# Exploring an antibody interface with a peptidoglycan-binding protein

The target was a peptidoglycan-binding protein from Thermomonosporaceae, or possibly one domain of it.

Target sequence: MRLEQRFAETALRAGGIRWRSTGGCSDRTVRTCTSFEGVRWGTIKGVIDFAESSGCEITITGGTERGHAPGTYSHANGYKLDIAPGRCVDAAIKRYPSAGTRGDGARLYRSPDGTVFAREKDHWDITFR

Starting antibody Fv: VH: QVQLQESGPGLVKPSETLSLTCTVSGFSVSRRLWHWVRQAPGKGLEWLGVISFSGRTDYNTPFTSRLTISVDTSKNQFSLKLSSVTAADTAVYYCARRENLTLGHWGQGTLVTVSS VL: EIVLTQSPDFQSVTPKEKVTITCRASQSVFILMHWYQQKPDQSPKLLIKHLSSLESGIPSRFSGSGSGTDFTLTINSLEAEDAATYYCQQSVGWLATFGQGTKLEIK

The predicted pose of the binder on its target:
Amino acid sequence: MRLEQRFAETALRAGGIRWRSTGGCSDRTVRTCTSFEGVRWGTIKGVIDFAESSGCEITITGGTERGHAPGTYSHANGYKLDIAPGRCVDAAIKRYPSAGTRGDGARLYRSPDGTVFAREKDHWDITFR
Amino acid sequence: QVQLQESGPGLVKPSETLSLTCTVSGFSVSRRLWHWVRQAPGKGLEWLGVISFSGRTDYNTPFTSRLTISVDTSKNQFSLKLSSVTAADTAVYYCARRENLTLGHWGQGTLVTVSS
Amino acid sequence: EIVLTQSPDFQSVTPKEKVTITCRASQSVFILMHWYQQKPDQSPKLLIKHLSSLESGIPSRFSGSGSGTDFTLTINSLEAEDAATYYCQQSVGWLATFGQGTKLEIK
Repeated sequence: MRLEQRFAETALRAGGIRWRSTGGCSDRTVRTCTSFEGVRWGTIKGVIDFAESSGCEITITGGTERGHAPGTYSHANGYKLDIAPGRCVDAAIKRYPSAGTRGDGARLYRSPDGTVFAREKDHWDITFR
Repeated sequence: QVQLQESGPGLVKPSETLSLTCTVSGFSVSRRLWHWVRQAPGKGLEWLGVISFSGRTDYNTPFTSRLTISVDTSKNQFSLKLSSVTAADTAVYYCARRENLTLGHWGQGTLVTVSS
Repeated sequence: EIVLTQSPDFQSVTPKEKVTITCRASQSVFILMHWYQQKPDQSPKLLIKHLSSLESGIPSRFSGSGSGTDFTLTINSLEAEDAATYYCQQSVGWLATFGQGTKLEIK
């Protein structure tokens, strides 16, 4: 199931999740926006579950907007969200088993349900499968 | 393995404060959202309110002036206080954990009767 | 404020028959509609979440459908153990608003 922006936002608000963009916008065609247009319901459900189970305040900083790497399980295909790092989020993710290091040097962690968290310079890149 | 158990007095006099506690085991009350729901005898489920791990609350509109929900992380409990009760507040009171936008775990419920 | 109205309030049903219960929302709730079963003297039990997803351990004879404001719970081949009261519940925001309930009894 693929979501329109408004419905993804409705679910995220219900989950107490915030989002921010550098450009203050949600246009999928603009890389400084944070867009949820075309995002999978499974991806939104996954980040809500992470927020609720970790007890952390979550801020999404990247969704389906342009400017991300291509691939089957990509941002553009609605499988990935970027979230802001922080003391709570970092500690919660690091309790999961290490899943090694990605080819670009990002450390990986995997939850029991198969969600992968990659630590990048400014954020966590999360893949929901 | 998550279990919720309501506790408190089963009888409360009119005009007094109804006070209940939900004890949580197998999961930390400092995560997820925690709800109170009640059910008057022979009636439907009535949502009362919610508290988050951060202490933020939201109450059903009819109860905003009388209801307080609180959390005690040191005891792994959350609580309900309903002031100025009347016979209309006689009900089974349930605590519940919110799980991905649904109420997936419930206590067994405790009957509170409001009577002189 | 979102109001949920269920229909019917009560239904006397025959085993093996198909049963439908409806829930109408006063505003769109997207797919944030859920269904609970409550047997006498028991706590409510989550059946269906997020419109149509069965909770773990729930028999496949239960299904949920609908969209926006009009939602249906279906029991495709009723069993005697399905005699209970059923509630719809929406989760837009932090609220957990419930419908008034639908009681099913066996003929």

The site spanned a largely nonpolar helical stretch (F7, T10, A11, A14, G15), a more charged one (W41, K45, I48, D49, E52, S53) and nearby loops. Target residues have no prefix here, while H: and L: mark the antibody's heavy and light chains, each numbered sequentially. All structures and binding effects were computed, and only experiments could confirm them.

Each mutant was made from and compared with the working design, the best so far, which changed only when predicted binding improved.

## 1. H:R98F

H:R98F was predicted to impair binding severely. In CDR-H3, the arginine had formed a salt bridge with E52 and a hydrogen bond to the A14 backbone. Phenylalanine can make neither, which probably explains why the mutant could not be placed reliably on the target.

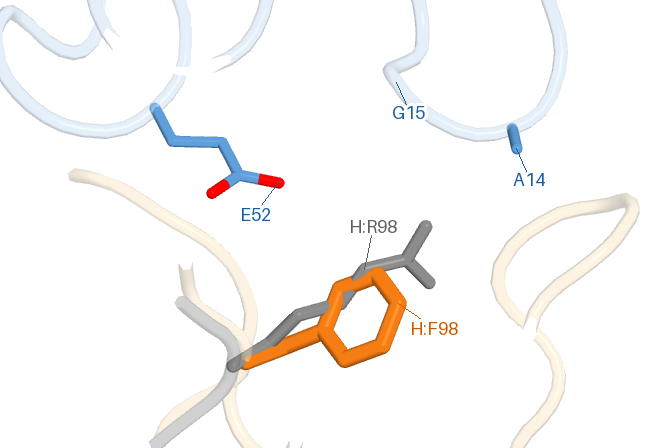
H:R98F is overlaid on the earlier pose near A14, G15 and E52, with the old side chain gray, the new one orange and target residues blue. Each close-up shows one of several predicted models, with close polar atoms joined by dashes; the description keeps to bonds found in a majority of the models.

## 2. L:S91W + L:G93W

With L:S91W + L:G93W, predicted binding was essentially unchanged. Both small CDR-L3 residues had only grazed A14. Now L:W91 rested against it, L:W93 reached R13, G16 and R18, and L:L32 met A11. However, H:N100 lost K45 and H:R31 lost S53, possibly cancelling the gains.

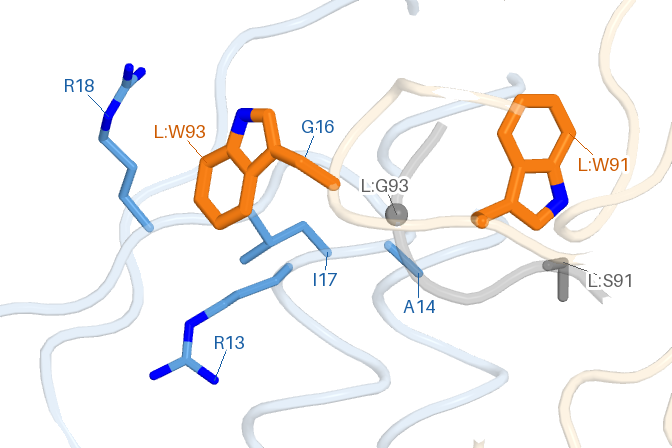
L:S91W + L:G93W is shown with R13, A14, G16 and R18.

## 3. H:R98Y + H:L101Y + L:S91Y

Predicted binding was far weaker for H:R98Y + H:L101Y + L:S91Y, and no dependable bound arrangement emerged. Tyrosines replaced the arginine paired with E52, the leucine against A14 and I48, and the serine near A14. Lost charge and crowding were both plausible causes.

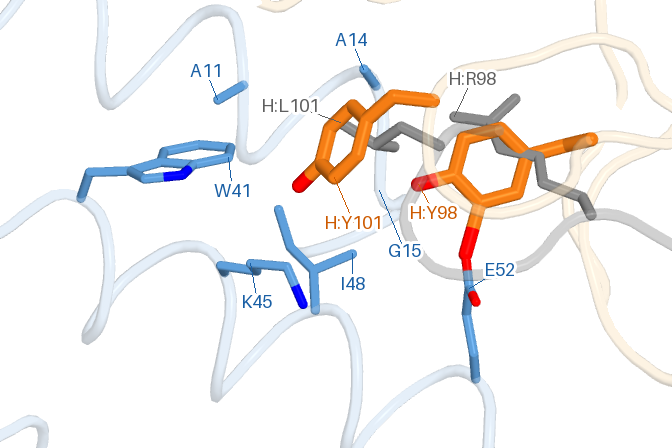
H:R98Y + H:L101Y appears beside A14, W41, I48 and E52.

## 4. H:L33Y + H:N100V

H:L33Y + H:N100V was predicted to improve binding greatly, and became the working design. H:L33 had made no consistent contact, whereas the tyrosine lay against E52. The valine gave up asparagine's hydrogen bond to the K45 backbone, but extended its packing from K45 to I48 and D49 and kept the bond from its own backbone to E52.

Even charged helices expose carbon surfaces that can suit a compact hydrophobic residue. Either swap, or both, could have supplied the gain.

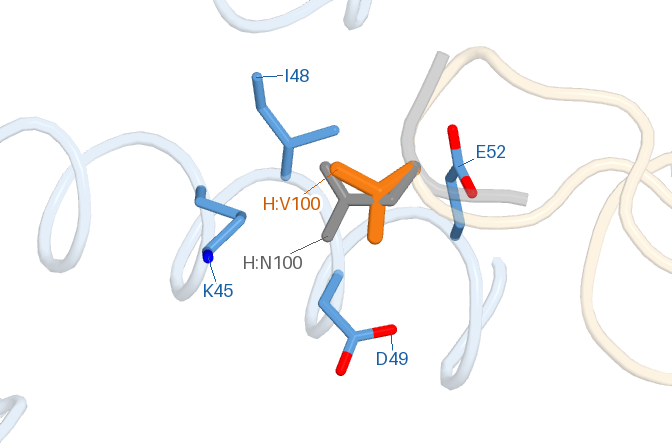
H:N100V is shown among K45, I48, D49 and E52.

## 5. H:R98Y + L:V92I

For H:R98Y + L:V92I, predicted binding was weaker. The salt bridge to E52 became a glancing contact, and the isoleucine only brushed T10 and A14 where valine had packed against T10. H:Y33 gained a hydrogen bond to the G15 backbone, apparently without compensating. Given mutant 1, losing the arginine was the likelier cause.

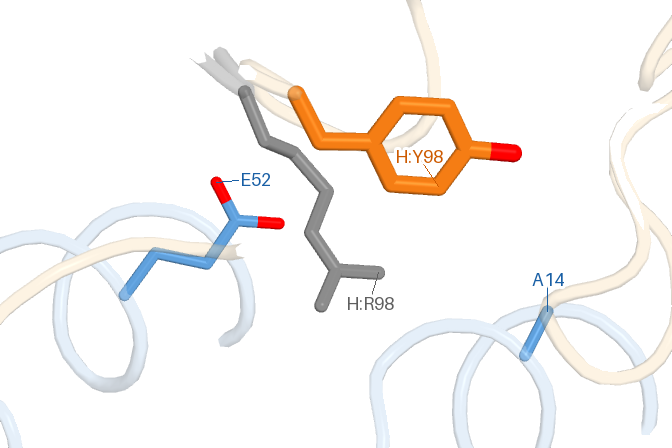
H:R98Y is drawn with A14 and E52.

## 6. H:E99S + L:V92A + L:W94R

H:E99S + L:V92A + L:W94R gave stronger predicted binding and was carried forward. The contacts did not explain why. H:S99 skimmed E52 as the glutamate had, L:A92 sat more loosely on T10, and neither L:W94 nor L:R94 steadily touched the target. H:V100 and H:L101 even lost their packing against I48. Removing a negative charge near E52 may have helped, but that swap was not tested alone.

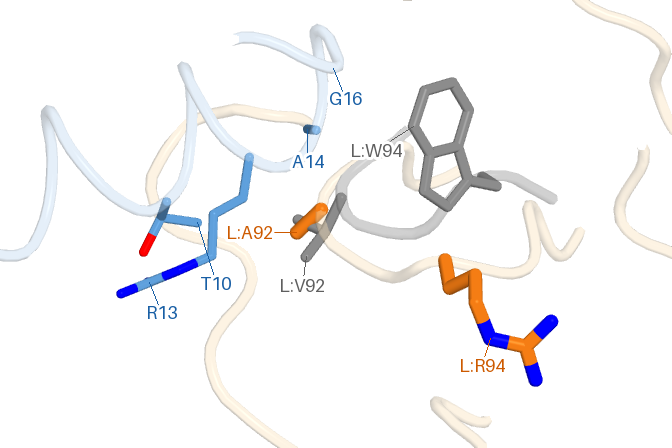
L:V92A + L:W94R appears with T10, R13, A14 and G16.

## 7. L:F30L

L:F30L left predicted binding about the same. Leucine lay against F7 just as phenylalanine had, suggesting that this CDR-L1 contact did not require an aromatic ring.

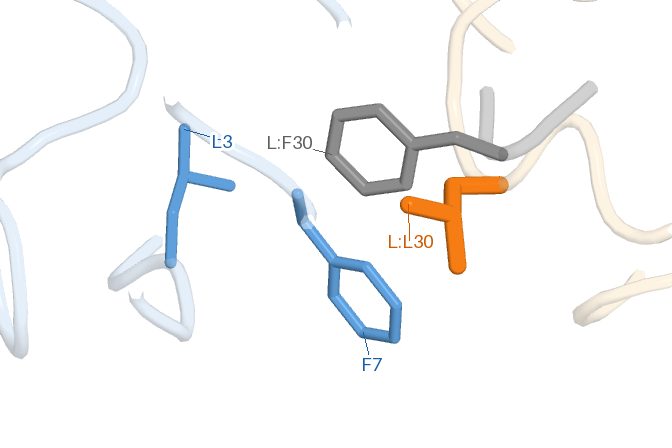
L:F30L is shown near target residues L3 and F7.

## 8. H:R98N + H:L101W + L:L32A

H:R98N + H:L101W + L:L32A was predicted to impair binding sharply, leaving no trustworthy pose. Asparagine lacks the charge and reach with which arginine had engaged E52 and A14. The other swaps put a bulky ring where leucine had met A14 and shortened the side chain facing A11, so all three might have contributed.

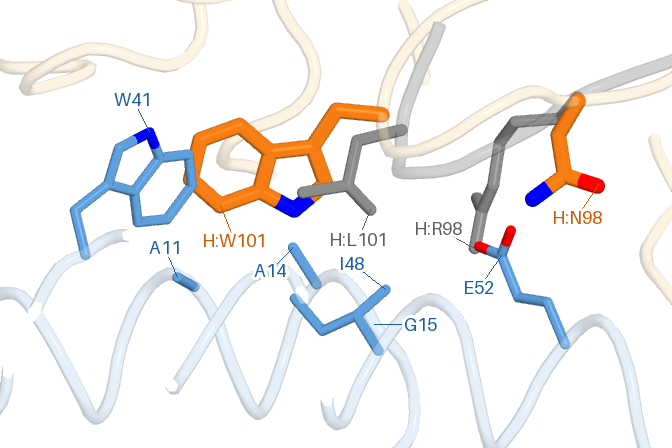
H:R98N + H:L101W is overlaid on the earlier pose beside A11, A14, I48 and E52.

## 9. H:R32N

Predicted binding was stronger with H:R32N, which joined the working design. This CDR-H1 position surrendered salt bridges to D49 and E52, yet kept its packing and backbone-to-backbone hydrogen bond with E52.

Its neighbours shifted too. H:R98 gained a hydrogen bond to the G15 backbone, H:R31 traded packing on S53 for G55, H:F53 traded A51 for E57, and H:Y33 slipped off E52. Exposed salt bridges often contribute little because water competes for the charges, and the smaller residue may have let the loops settle better.

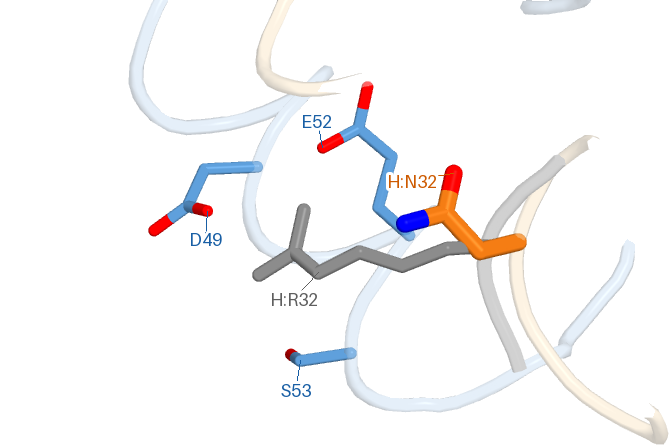
H:R32N is drawn with D49, E52 and S53.

## 10. L:F30W + L:H50W

L:F30W + L:H50W made no appreciable difference to predicted binding. L:W30 kept F7 and added target residues L3 and W41, while L:W50 kept W41 and added K45. Meanwhile L:I31 lost M1 and L:L32 lost A11, so the larger rings seemed mainly to redistribute the packing.

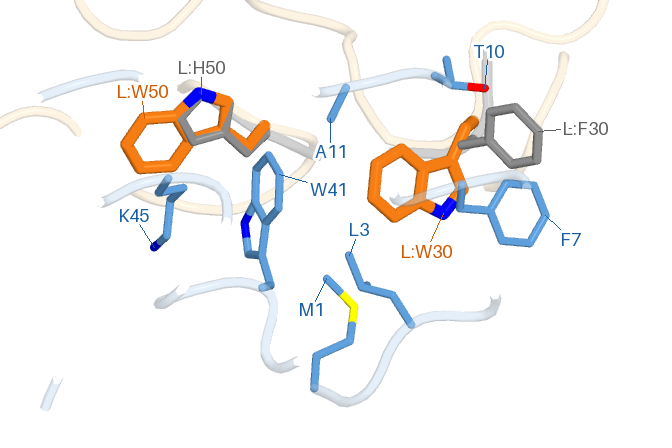
L:F30W + L:H50W appears among target residues M1, L3, F7, W41 and K45.

## 11. H:Y33H + H:L101N + L:L32I

With H:Y33H + H:L101N + L:L32I, predicted binding was much weaker, and the complex could not be modelled with confidence. H:Y33 had only skirted G15 and G16, while H:L101 had covered A14 and I48, and L:L32 had met A11. Putting polar asparagine against a nonpolar patch was a likely cost, though it was not isolated.

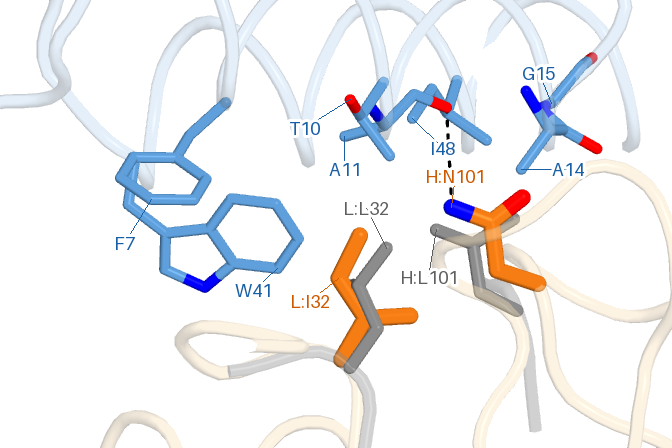
H:L101N + L:L32I is shown with A11, A14, W41 and I48.

## 12. H:S99D

Predicted binding held steady with H:S99D. Serine had scarcely contacted E52, and aspartate brought a negative charge close to both D49 and E52. The absence of a clear penalty cautioned against attributing the gain in mutant 6 simply to charge removal.

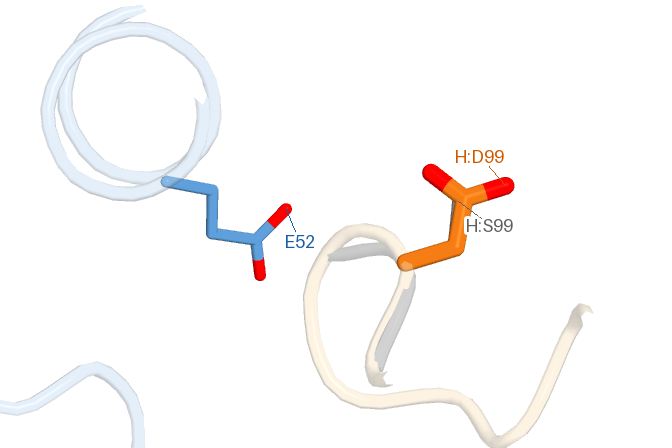
H:S99D is drawn beside E52.

## 13. H:N32F + L:F30V + L:L32Y

H:N32F + L:F30V + L:L32Y was predicted to impair binding greatly. H:F32 retained the E52 contacts and added S53, and L:V30 still met F7. L:Y32 spread from A11 to T10 and W41 and hydrogen-bonded to the F7 backbone.

Several shifts from mutant 9 were reversed, however. H:R98 lost its bond to G15, H:F53 left E57, H:Y33 returned to E52, and H:R31 moved from G55 back to S53, near the like-charged R95. Bulkier side chains may have disturbed the overall fit despite their added contacts.

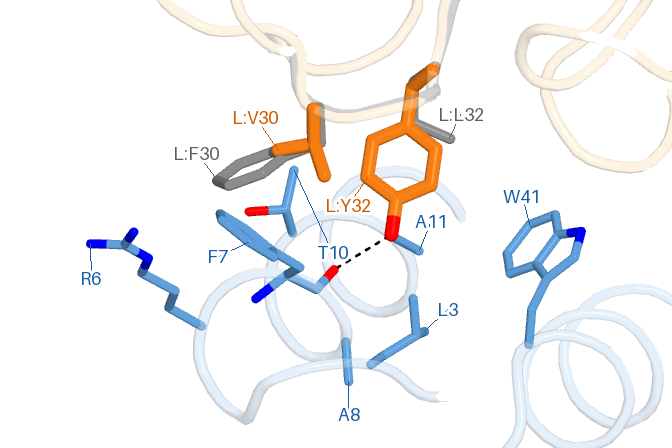
L:F30V + L:L32Y appears with F7, T10, A11 and W41.

## 14. L:L32I

On its own, L:L32I had little effect on predicted binding. Isoleucine preserved the packing against A11 and added T10. This tolerance pointed to the heavy-chain swaps as the likelier trouble in mutant 11.

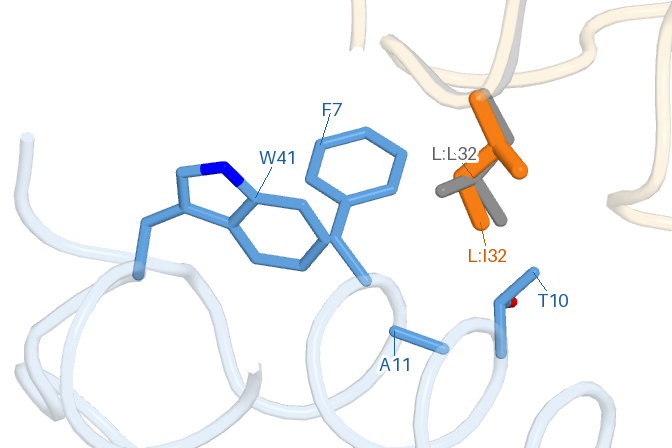
L:L32I is shown near F7, T10, A11 and W41.

## 15. H:R31K + H:L103F

H:R31K + H:L103F was predicted neither to improve nor to impair binding. Lysine stayed against S54 and G55, but lost arginine's hydrogen bond to the S53 backbone and sat near R95. Neither H:L103 nor H:F103 made lasting contact. The lost bond therefore appeared dispensable.

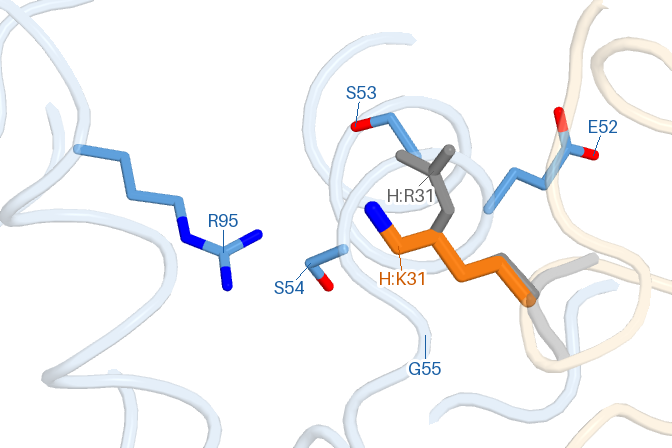
H:R31K is drawn with S53, S54, G55 and R95.

## 16. L:M33L

After L:M33L, predicted binding was much as before. Neither side chain engaged the target consistently. The backbone hydrogen bond between H:N32 and E52 disappeared, with no evident cost.

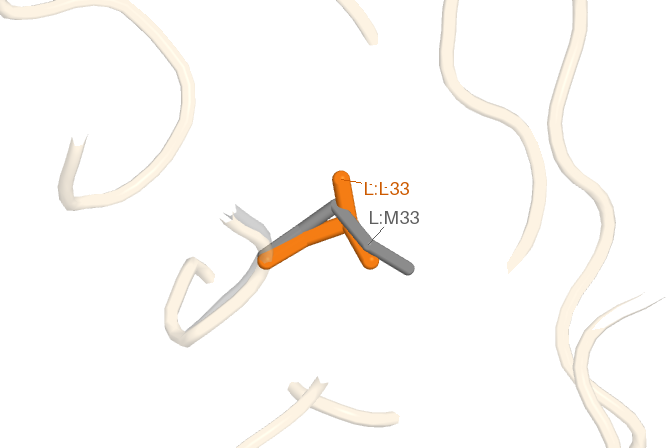
L:M33L is shown with no target residue close enough to draw.

## 17. H:F53M + H:V100W + L:F30W

Predicted binding was far weaker with H:F53M + H:V100W + L:F30W. Methionine kept G55 and C56 but lost E57, while H:W100 kept K45, D49 and its backbone bond to E52 but lost I48. L:W30 again reached beyond F7 to target residues L3 and W41. Elsewhere, L:I31 left M1, L:L32 moved from A11 to T10, and H:R31 approached R95.

Because L:F30W had been tolerated in mutant 10, the heavy-chain swaps were more suspect. Tryptophan may have been too large for valine's place on the helix.

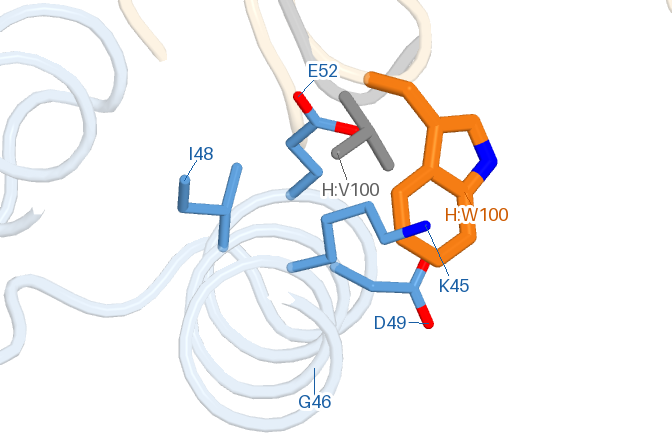
H:V100W appears among K45, I48, D49 and E52.

## The final design and what the target wants

The best design was mutant 9, carrying H:R32N + H:L33Y + H:E99S + H:N100V + L:V92A + L:W94R. Its predicted binding was far stronger than the starting antibody's, and its interface was modelled confidently.

Final sequence: VH: QVQLQESGPGLVKPSETLSLTCTVSGFSVSRNYWHWVRQAPGKGLEWLGVISFSGRTDYNTPFTSRLTISVDTSKNQFSLKLSSVTAADTAVYYCARRSVLTLGHWGQGTLVTVSS VL: EIVLTQSPDFQSVTPKEKVTITCRASQSVFILMHWYQQKPDQSPKLLIKHLSSLESGIPSRFSGSGSGTDFTLTINSLEAEDAATYYCQQSAGRLATFGQGTKLEIK

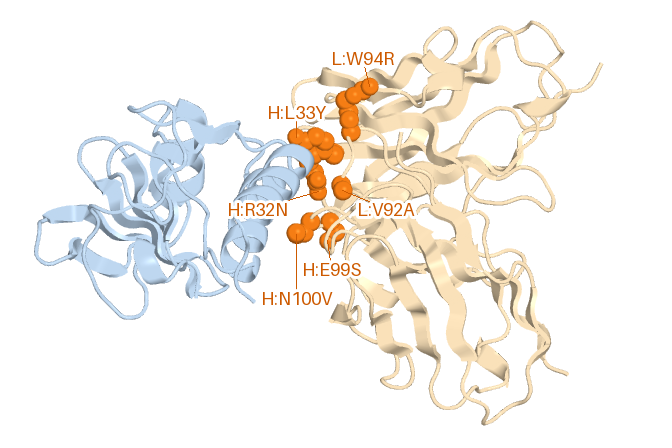
The final complex is shown with the target pale blue, the antibody pale orange and side chains that differ from the start as orange spheres.

The predictions favored an interface centred on CDR-H3. Arginine at H:98, linking E52 to the A14 and G15 backbones, had the clearest support. Beside it, modest aliphatic residues seemed best suited, with valine at H:100 against K45, I48 and D49, and leucine at H:101 against A14 and I48, although that evidence came from combined swaps. At H:32, asparagine was preferred to arginine, while phenylalanine at H:53 covered the G55 to E57 loop.

On the light chain, hydrophobic residues at L:30 to L:32 covered F7, M1, W41 and A11, with L:H50 also against W41. Conservative swaps at L:30 and L:32 were tolerated, and extra tryptophans brought no gain. The predictions argued most directly against replacing H:R98 and, more tentatively, against a polar residue at H:101 or large aromatics at H:32, H:100, H:101 and L:32.